# Nanobody Recognition of Aspartate 1-Decarboxylase: Lessons Along the Loops

The target is aspartate 1-decarboxylase, in a sequence that may be one domain of it.

Target sequence: MNISLLRTKIHRATVTGADLNYEGSVSICPDLIKASGLLMNERVDIYNCNNGARFSTYVIKGKKGEICLNGAAARHVQKGDLVIICSYCGLSMDEAKKHEPTVVFVNAKNKVTEKRKEDRKNNK

Starting nanobody, with residues numbered sequentially along each chain: EVQLVESGGGLVQAGGSLRLSCAASGSVSSGDTLGWYRQAPGKQRVVVASIINDEHIYYSNSVKGRFTISRDNAKNTVYLQMNSLKPEDTAVYYCWLFSLGLRDYWGQGTQVTVSS

The two are predicted to dock like this:
């Protein structure tokens, strides 16, 4: 039996732009891609902490410090909003028991301030 | 579990002011979002204002400059000061908490009616 678990999360990144181009995606700073282990074109769920919007899109490489919502996703954000960017994975029960999701914390400039593997243990 | 209780709604003339309060109880963190949505008759519920950790404040464009959100962390209470009220502000106002666990919590709502 496989279950869905949090794979990685970028916690409270600051939206730097919204581009209404037709093709939807999220442009993510390369340092955050590296720290989170997100892959190009990986599906992510995004939660807007300011307005409560919840939507899905896929990852593309952005510029340094960038978090830009493109296409239809741009309608869900304003520059300066805080977003949580999550990826989930399907794991067997045995894998799930050993799984520790990656959590990346950032400052207002989207620079990594902390990285750890215990978000689920800390989420009471 | 989080419980939210609103107060301060009522009837007011256009140009007037009201102050809404929402007391949050249960497991509430200063890092949780506290805020307000409103739902006008026949419309969808939309965000009005929110505050995170006393630092990140959001206002919808329709209320910016007229409404002020604030938070008292010692009381786990969020306030919405509504000035220069317009008939278009008539709605049920809902207290909203978005937790660090990615869950929404809602109050029962308080009616605000602005007469012309």

All structures and effects described here are computed, the effects from scores of the modelled interface; none is an experimental measurement.

## Opening positions in the three loops

The first mutant carries Thr33Glu, in CDR1 of the binder. Of the two, the current lead (here the starting nanobody) and the Thr33Glu mutant, the better predicted binder is the current lead, which stays. The replacement exchanges a small, neutral, polar side chain for a longer, negatively charged one. Neither version is placed reliably against the target, so the contacts cannot say why the charge is unwelcome.

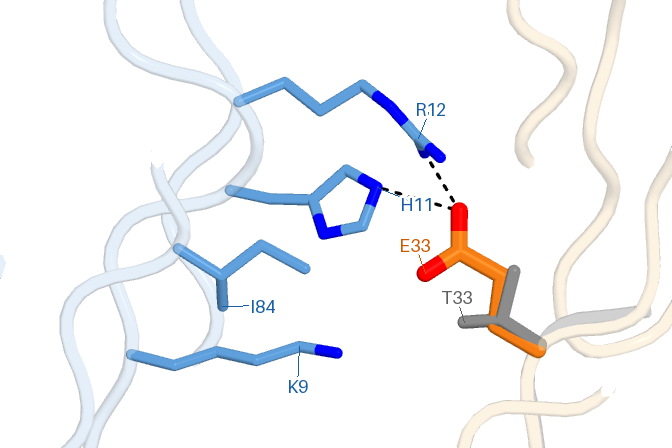
Close-up of Thr33Glu, the old binder laid onto the new pose, with target residues Lys9, His11, Arg12 and Ile84; the old side chain is gray, the new one orange and the target's residues blue. In every panel, a dashed line is a polar contact in that particular model; the text goes by what most predictions agree on, which may be fewer bonds.

The next mutant moves to CDR2 with Ser50Lys. One would expect it, compared with the current lead, to bind the target more weakly, and the lead is unchanged. Lysine is long and positively charged where serine is short and neutral. Again the model gives no dependable position for either residue, so the result stands without a structural explanation.

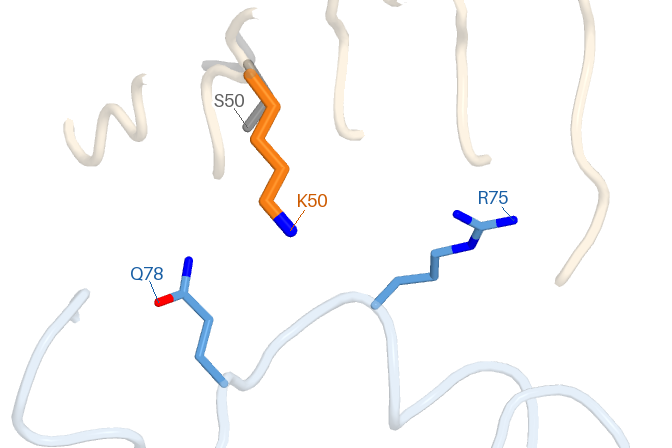
Close-up of Ser50Lys, the old binder laid onto the new pose, with target residues Arg75 and Gln78.

In CDR3, a mutant tests Phe98Leu. Its predicted effect is weaker binding than that of the current lead, which is retained. The replacement keeps the side chain hydrophobic but removes its aromatic ring. That may be what costs it, although no trustworthy contact is available at this position, before or after, to confirm the idea.

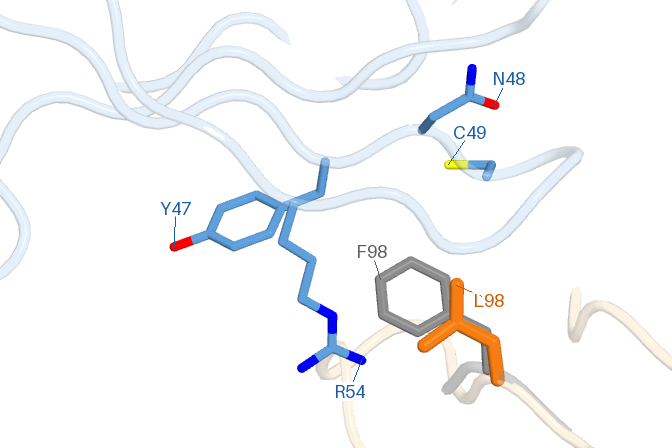
Close-up of Phe98Leu, with target residues Tyr47, Asn48, Cys49 and Arg54.

Now two replacements come together, Thr33His in CDR1 and Asp104Glu in CDR3. Scored Thr33His/Asp104Glu. Verdict: predicted loss, and the lead does not change. Histidine is larger than threonine, while glutamate keeps the negative charge of aspartate on a longer side chain. With two changes at once and no reliable placement of either, the loss cannot be assigned to one of them.

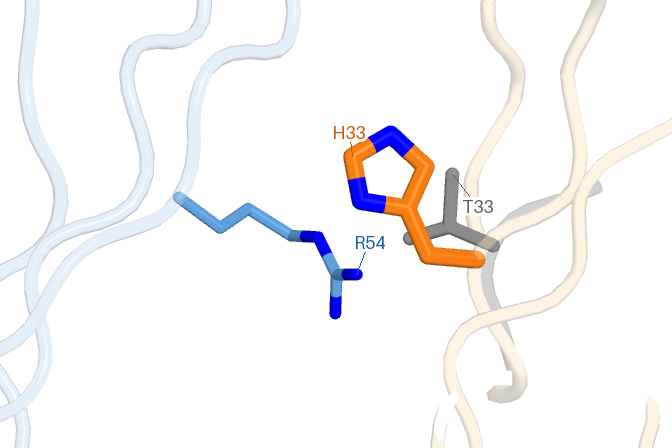
Close-up of Thr33His, the old binder laid onto the new pose, with target residue Arg54.

Another double mutant joins Ser29Phe in CDR1 to Leu100Pro in CDR3. Consequence of Ser29Phe/Leu100Pro: predicted strengthened binding, so both replacements are carried forward in a new current lead. Pro100 now rests against His11 of the target, whereas Phe29 has no lasting contact with it. It is tempting to credit the proline, but this mutant does not separate the two changes, and the starting pose is too uncertain for a fair comparison of contacts.

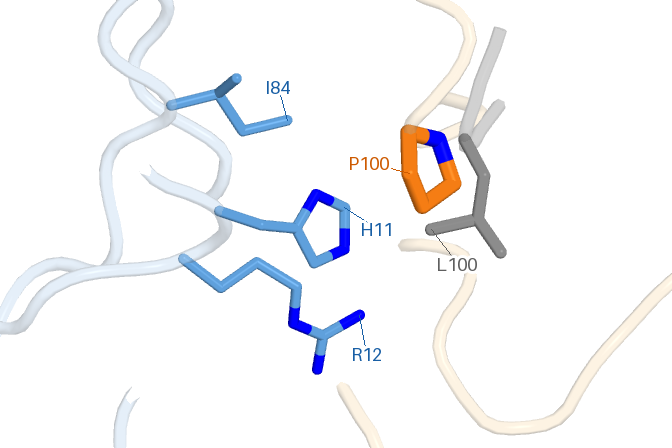
Close-up of Leu100Pro, with target residues His11, Arg12 and Ile84.

## CDR3 against Tyr47, Cys49 and Arg54

The next mutant pairs Phe98Trp with Asp104Glu, both in CDR3. Of the two, the current lead and this mutant, the better predicted binder is the current lead, by a large margin, and it stays. In the lead, Phe98 lies against the target's Cys49, and Asp104 forms a salt bridge with the target's Arg54. In the mutant neither contact can be modelled with confidence. Glutamate has the right charge for arginine but a different length, which may disturb the pairing. Still, this pair alone cannot show which replacement does the harm.

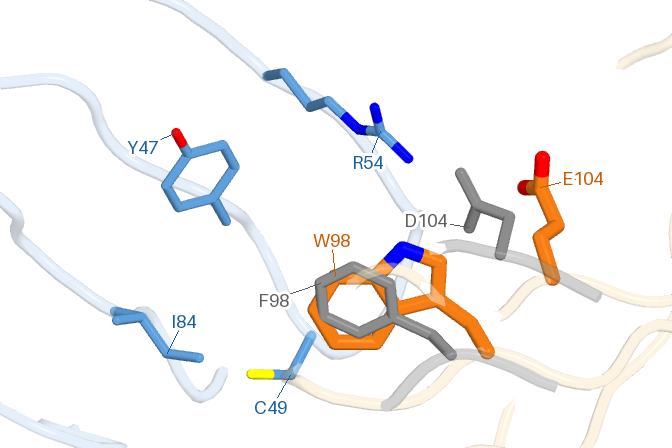
Close-up of Phe98Trp and Asp104Glu, with target residues Tyr47, Cys49, Arg54 and Ile84.

A single replacement follows at a nearby CDR3 position, Leu102Val. One would expect the mutant to bind the target much more weakly than the current lead, which is kept. Leu102 sits against the target's Tyr47, and the mutant has no reliable counterpart to that contact. Valine is also hydrophobic but shorter, so a likely reading is that it fills the space less well.

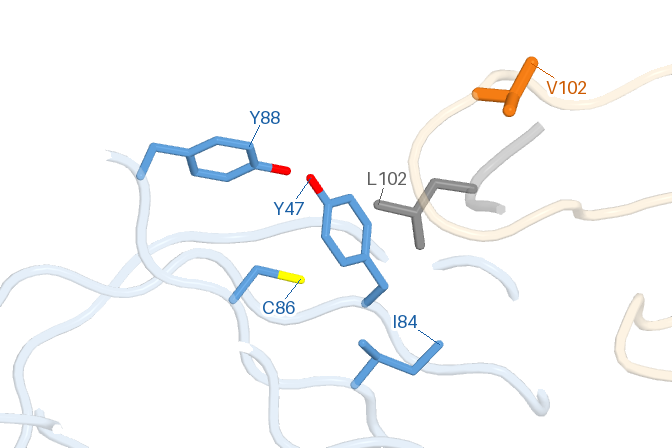
Close-up of Leu102Val, with target residues Tyr47, Ile84, Cys86 and Tyr88.

The same position changes again, now with a nearby partner, in Leu102Tyr/Asp104Gly. This mutant is predicted to show far weaker binding than the current lead, so the lead remains. At stake are the contact of Leu102 with Tyr47 and the salt bridge from Asp104 to Arg54, and neither is modelled dependably afterwards. Glycine has no side chain and cannot form that salt bridge, which probably contributes. How much the bulkier tyrosine adds to the loss is unknown.

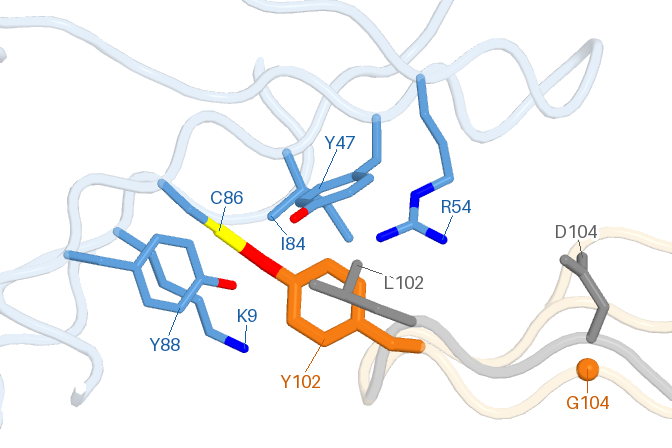
Close-up of Leu102Tyr and Asp104Gly, with target residues Lys9, Tyr47, Arg54, Ile84, Cys86 and Tyr88.

## CDR2 against Asn50 and the Gly80 to Leu82 strand

Attention shifts to CDR2 with the double mutant Asn53Asp/His56Trp. Scored Asn53Asp/His56Trp. Verdict: large predicted loss, and the current lead stands. In the lead, Asn53 has only a slight contact with the target's Arg12, while His56 lies against Leu82. Neither new side chain is placed with confidence. Tryptophan is much bulkier than histidine and may not be accommodated here, but the pair does not isolate its effect from that of the added negative charge at 53.

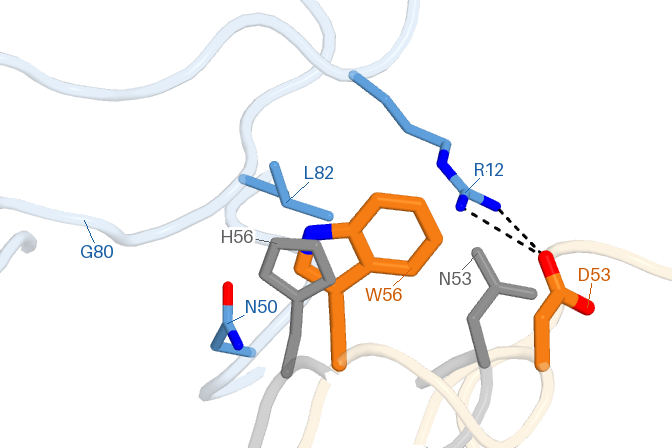
Close-up of His56Trp and Asn53Asp, with target residues Arg12, Asn50, Gly80 and Leu82.

Next comes Tyr58Gln, also in CDR2. Consequence of Tyr58Gln: predicted strengthened binding, and the mutant becomes the current lead. Tyr58 covers Asn50, Asn51 and Gln78 of the target. Gln58 instead contacts Asn50 and Gly80, and its side chain hydrogen-bonds to the backbone of Lys79 and to Asp81. A polar amide plausibly suits this polar patch better than a large aromatic ring. There are changes nearby too: Ser50 and His56 of the binder each gain a hydrogen bond to Asn50, while Leu102 gives up its contact with Tyr47.

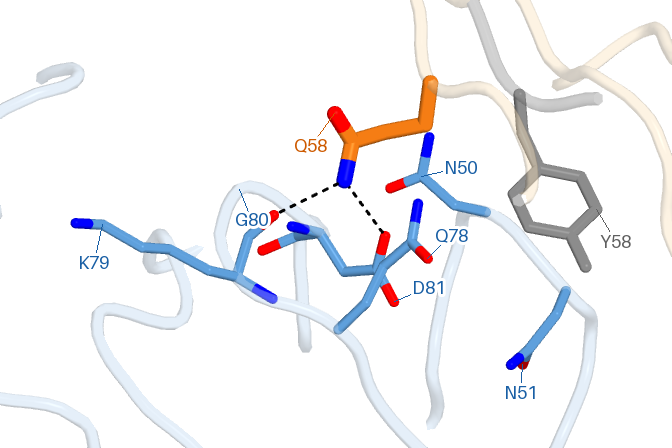
Close-up of Tyr58Gln, with target residues Asn50, Asn51, Gln78, Lys79, Gly80 and Asp81.

With that lead in place, a mutant tests His56Met. Of the two, the current lead and the His56Met mutant, the better predicted binder is the current lead, by a wide margin, and it stays. His56 hydrogen-bonds to Asn50 and to the backbone of Gly80, and it also lies against Asp81 and Leu82. Met56 keeps only the contact with Leu82. Methionine is greasy enough for that leucine, but it is a poor substitute for histidine's hydrogen bonding, which probably explains the loss.

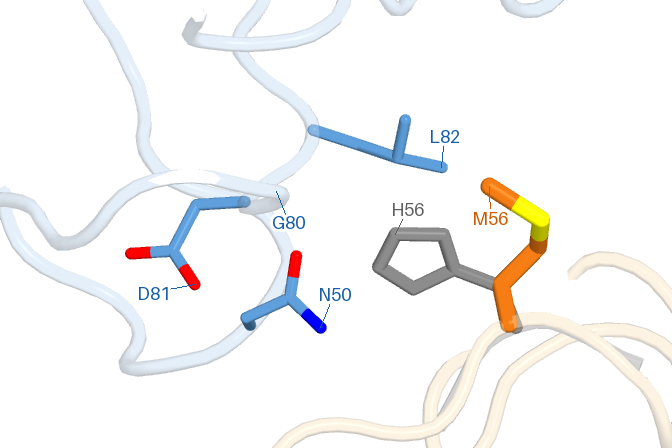
Close-up of His56Met, with target residues Asn50, Gly80, Asp81 and Leu82.

The next mutant spans two loops, with Ile52Gln in CDR2 and Trp96Asn in CDR3. One would expect it to bind the target much more weakly than the current lead, which is retained. Ile52 nestles against Cys49 and Leu82 of the target, and Trp96 covers Asn50, Asn51 and Gly52. Neither replacement has a reliable placement. Both exchange hydrophobic surface for a polar amide, so lost packing is a reasonable explanation, though the share due to each position is unknown.

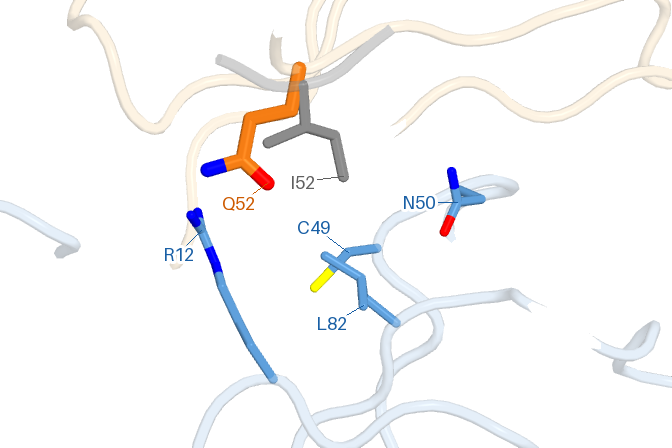
Close-up of Ile52Gln, the mutant laid onto the earlier design's pose, with target residues Arg12, Cys49, Asn50 and Leu82.

Two more CDR2 replacements arrive together, Ser50Asp and Asn53Pro. The mutant is predicted to show far weaker binding than the current lead, which does not change. The side chain of Ser50 hydrogen-bonds to Asn50, including its backbone, and lies close against that residue. Asn53 does little more than graze Arg12. The mutant's contacts cannot be modelled with confidence. Aspartate's charge and extra size may upset the snug arrangement around Asn50, but proline at 53 could also contribute.

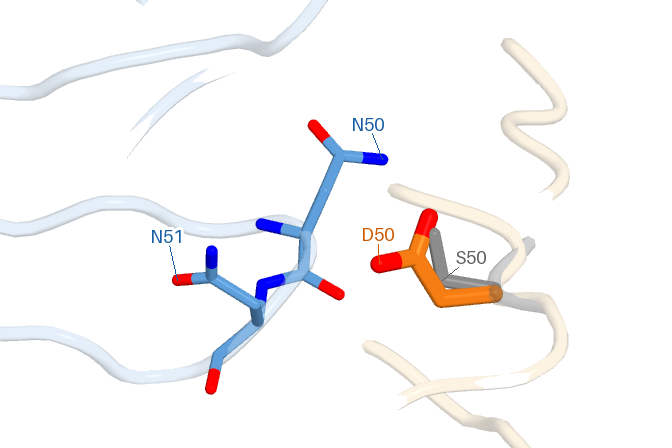
Close-up of Ser50Asp, the mutant laid onto the earlier design's pose, with target residues Asn50 and Asn51.

## Positions 98 and 102 in CDR3

Back in CDR3, Phe98Trp is now tested alone. Scored Phe98Trp. Verdict: predicted gain, and the mutant becomes the current lead. Phe98 contacts Cys49 and Gly52 of the target; Trp98 keeps both and adds Tyr47. The larger aromatic surface probably accounts for the wider contact. This also sheds light on the earlier pair with Asp104Glu: tryptophan at 98 is not harmful in itself, at least now that Gln58 is present.

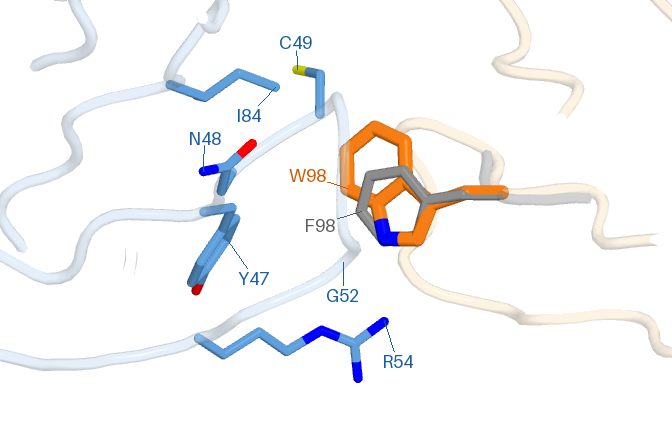
Close-up of Phe98Trp, with target residues Tyr47, Asn48, Cys49, Gly52, Arg54 and Ile84.

Position 102 returns with Leu102Met. Consequence of Leu102Met: predicted preserved binding, and the current lead keeps its leucine. In the lead, the backbone of Leu102 hydrogen-bonds to Arg54. Met102 shows no lasting contact with the target, yet the predicted effect is about nil, which the contacts do not explain. Methionine does at least keep the position hydrophobic.

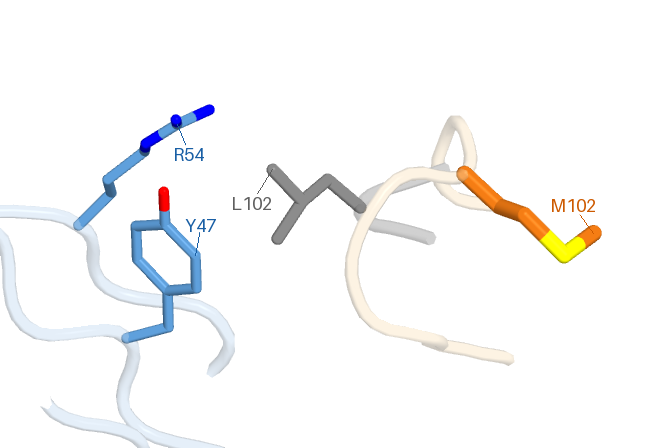
Close-up of Leu102Met, with target residues Tyr47 and Arg54.

Then position 98 is changed once more, with Trp98Asn. Of the two, the current lead and the Trp98Asn mutant, the better predicted binder is the current lead, by a large margin, and it stays. Trp98 spreads over Tyr47, Cys49 and Gly52. Asn98 still touches Tyr47 and gains a hydrogen bond to it, but loses the other two. One new hydrogen bond apparently does not repay the loss of a broad aromatic surface.

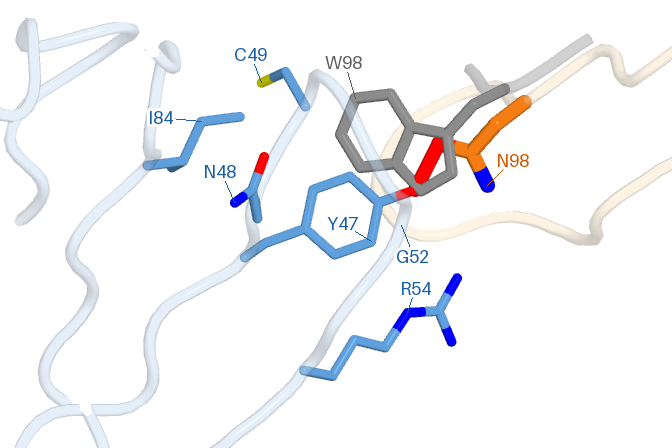
Close-up of Trp98Asn, with target residues Tyr47, Asn48, Cys49, Gly52, Arg54 and Ile84.

## CDR1 and the edges of the contact

A double mutant combines Thr33Leu in CDR1 with Asn53Gln in CDR2. One would expect it to bind the target much more weakly than the current lead, which is kept. The side chain of Thr33 hydrogen-bonds to the backbone of Cys49, while Asn53 has no stable contact with the target. In the mutant neither residue is placed reliably. Leucine cannot make a side-chain hydrogen bond, so its arrival is the likelier cause, though the pair leaves this unproven.

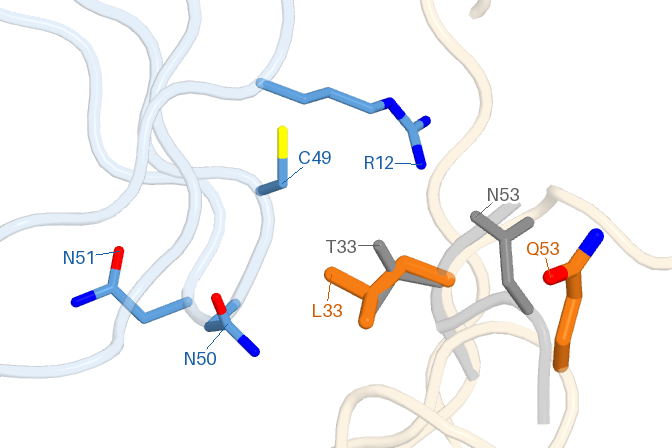
Close-up of Thr33Leu and Asn53Gln, the mutant laid onto the earlier design's pose, with target residues Arg12, Cys49, Asn50 and Asn51.

Another double mutant sets Asn53Gly in CDR2 beside Leu102Met in CDR3. Its predicted binding is on par with that of the current lead, which is left as it is. Position 53 has no durable contact with the target before or after, and the backbone of residue 102 hydrogen-bonds to Arg54 in both versions. With so little changed at these positions, an even result is unsurprising.

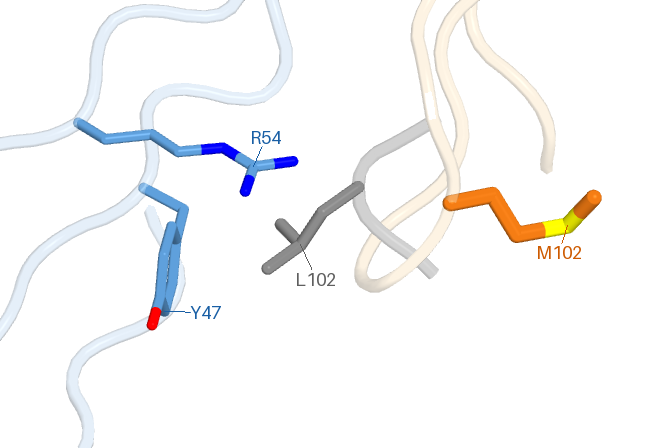
Close-up of Leu102Met, with target residues Tyr47 and Arg54.

## The whole interface

The best design overall is the lead carrying Ser29Phe, Leu100Pro, Tyr58Gln and Phe98Trp. It is predicted to bind far better than the starting nanobody, through a modelled interface that deserves only moderate confidence.

Final sequence: EVQLVESGGGLVQAGGSLRLSCAASGSVFSGDTLGWYRQAPGKQRVVVASIINDEHIQYSNSVKGRFTISRDNAKNTVYLQMNSLKPEDTAVYYCWLWSPGLRDYWGQGTQVTVSS

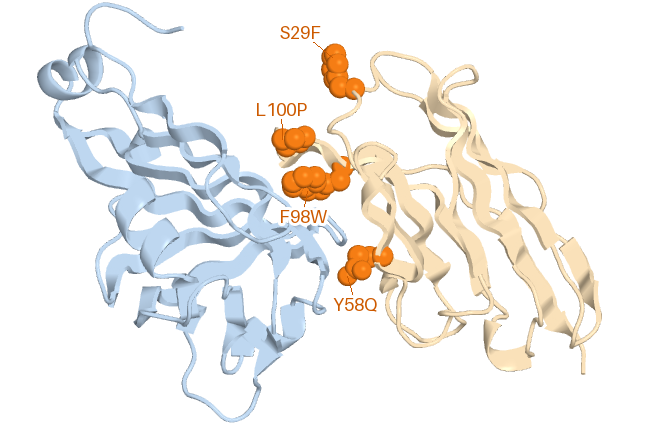
The whole final complex, target pale blue and binder pale orange, with the side chains that differ from the start as orange spheres.

## What this target wants from a binder

The predictions favor a binder that combines aromatic surface in CDR3 with small or polar hydrogen-bonding groups in CDR2 and CDR1.

Position 98 gives the clearest lesson. It calls for a broad aromatic side chain over Tyr47, Cys49 and Gly52: tryptophan is favored over phenylalanine, while leucine and asparagine are both predicted to lose. At 102, leucine and methionine are predicted to serve equally well, but valine is costly. Tyrosine was tried there only alongside the loss of Asp104, so its own effect is open.

In CDR2, position 58 favors glutamine, which can hydrogen-bond around Lys79 and Asp81. Position 56 favors histidine, which combines hydrogen bonds with contact to Leu82; methionine loses the former, and tryptophan fares badly in a pair. Position 50 favors small, neutral serine beside Asn50. Lysine is predicted to do worse there, and aspartate does so in company with another change.

Other advice is more tentative. Thr33 looks worth keeping: glutamate alone is predicted to be worse, and histidine and leucine fare badly in pairs. Ile52 and Trp96 seem to supply useful hydrophobic surface, but they were only changed together. Asp104 fares badly whenever it is replaced, always with a partner, and its salt bridge to Arg54 is not among the contacts of the final model. Phe29 and Pro100 came in together, so their separate worth is open. Position 53 carries little of the interface, and glycine appears tolerated there.

What the predictions advise against, then, is a negative charge at 33, a positive one at 50, loss of the aromatic ring at 98, and a purely greasy side chain at 56.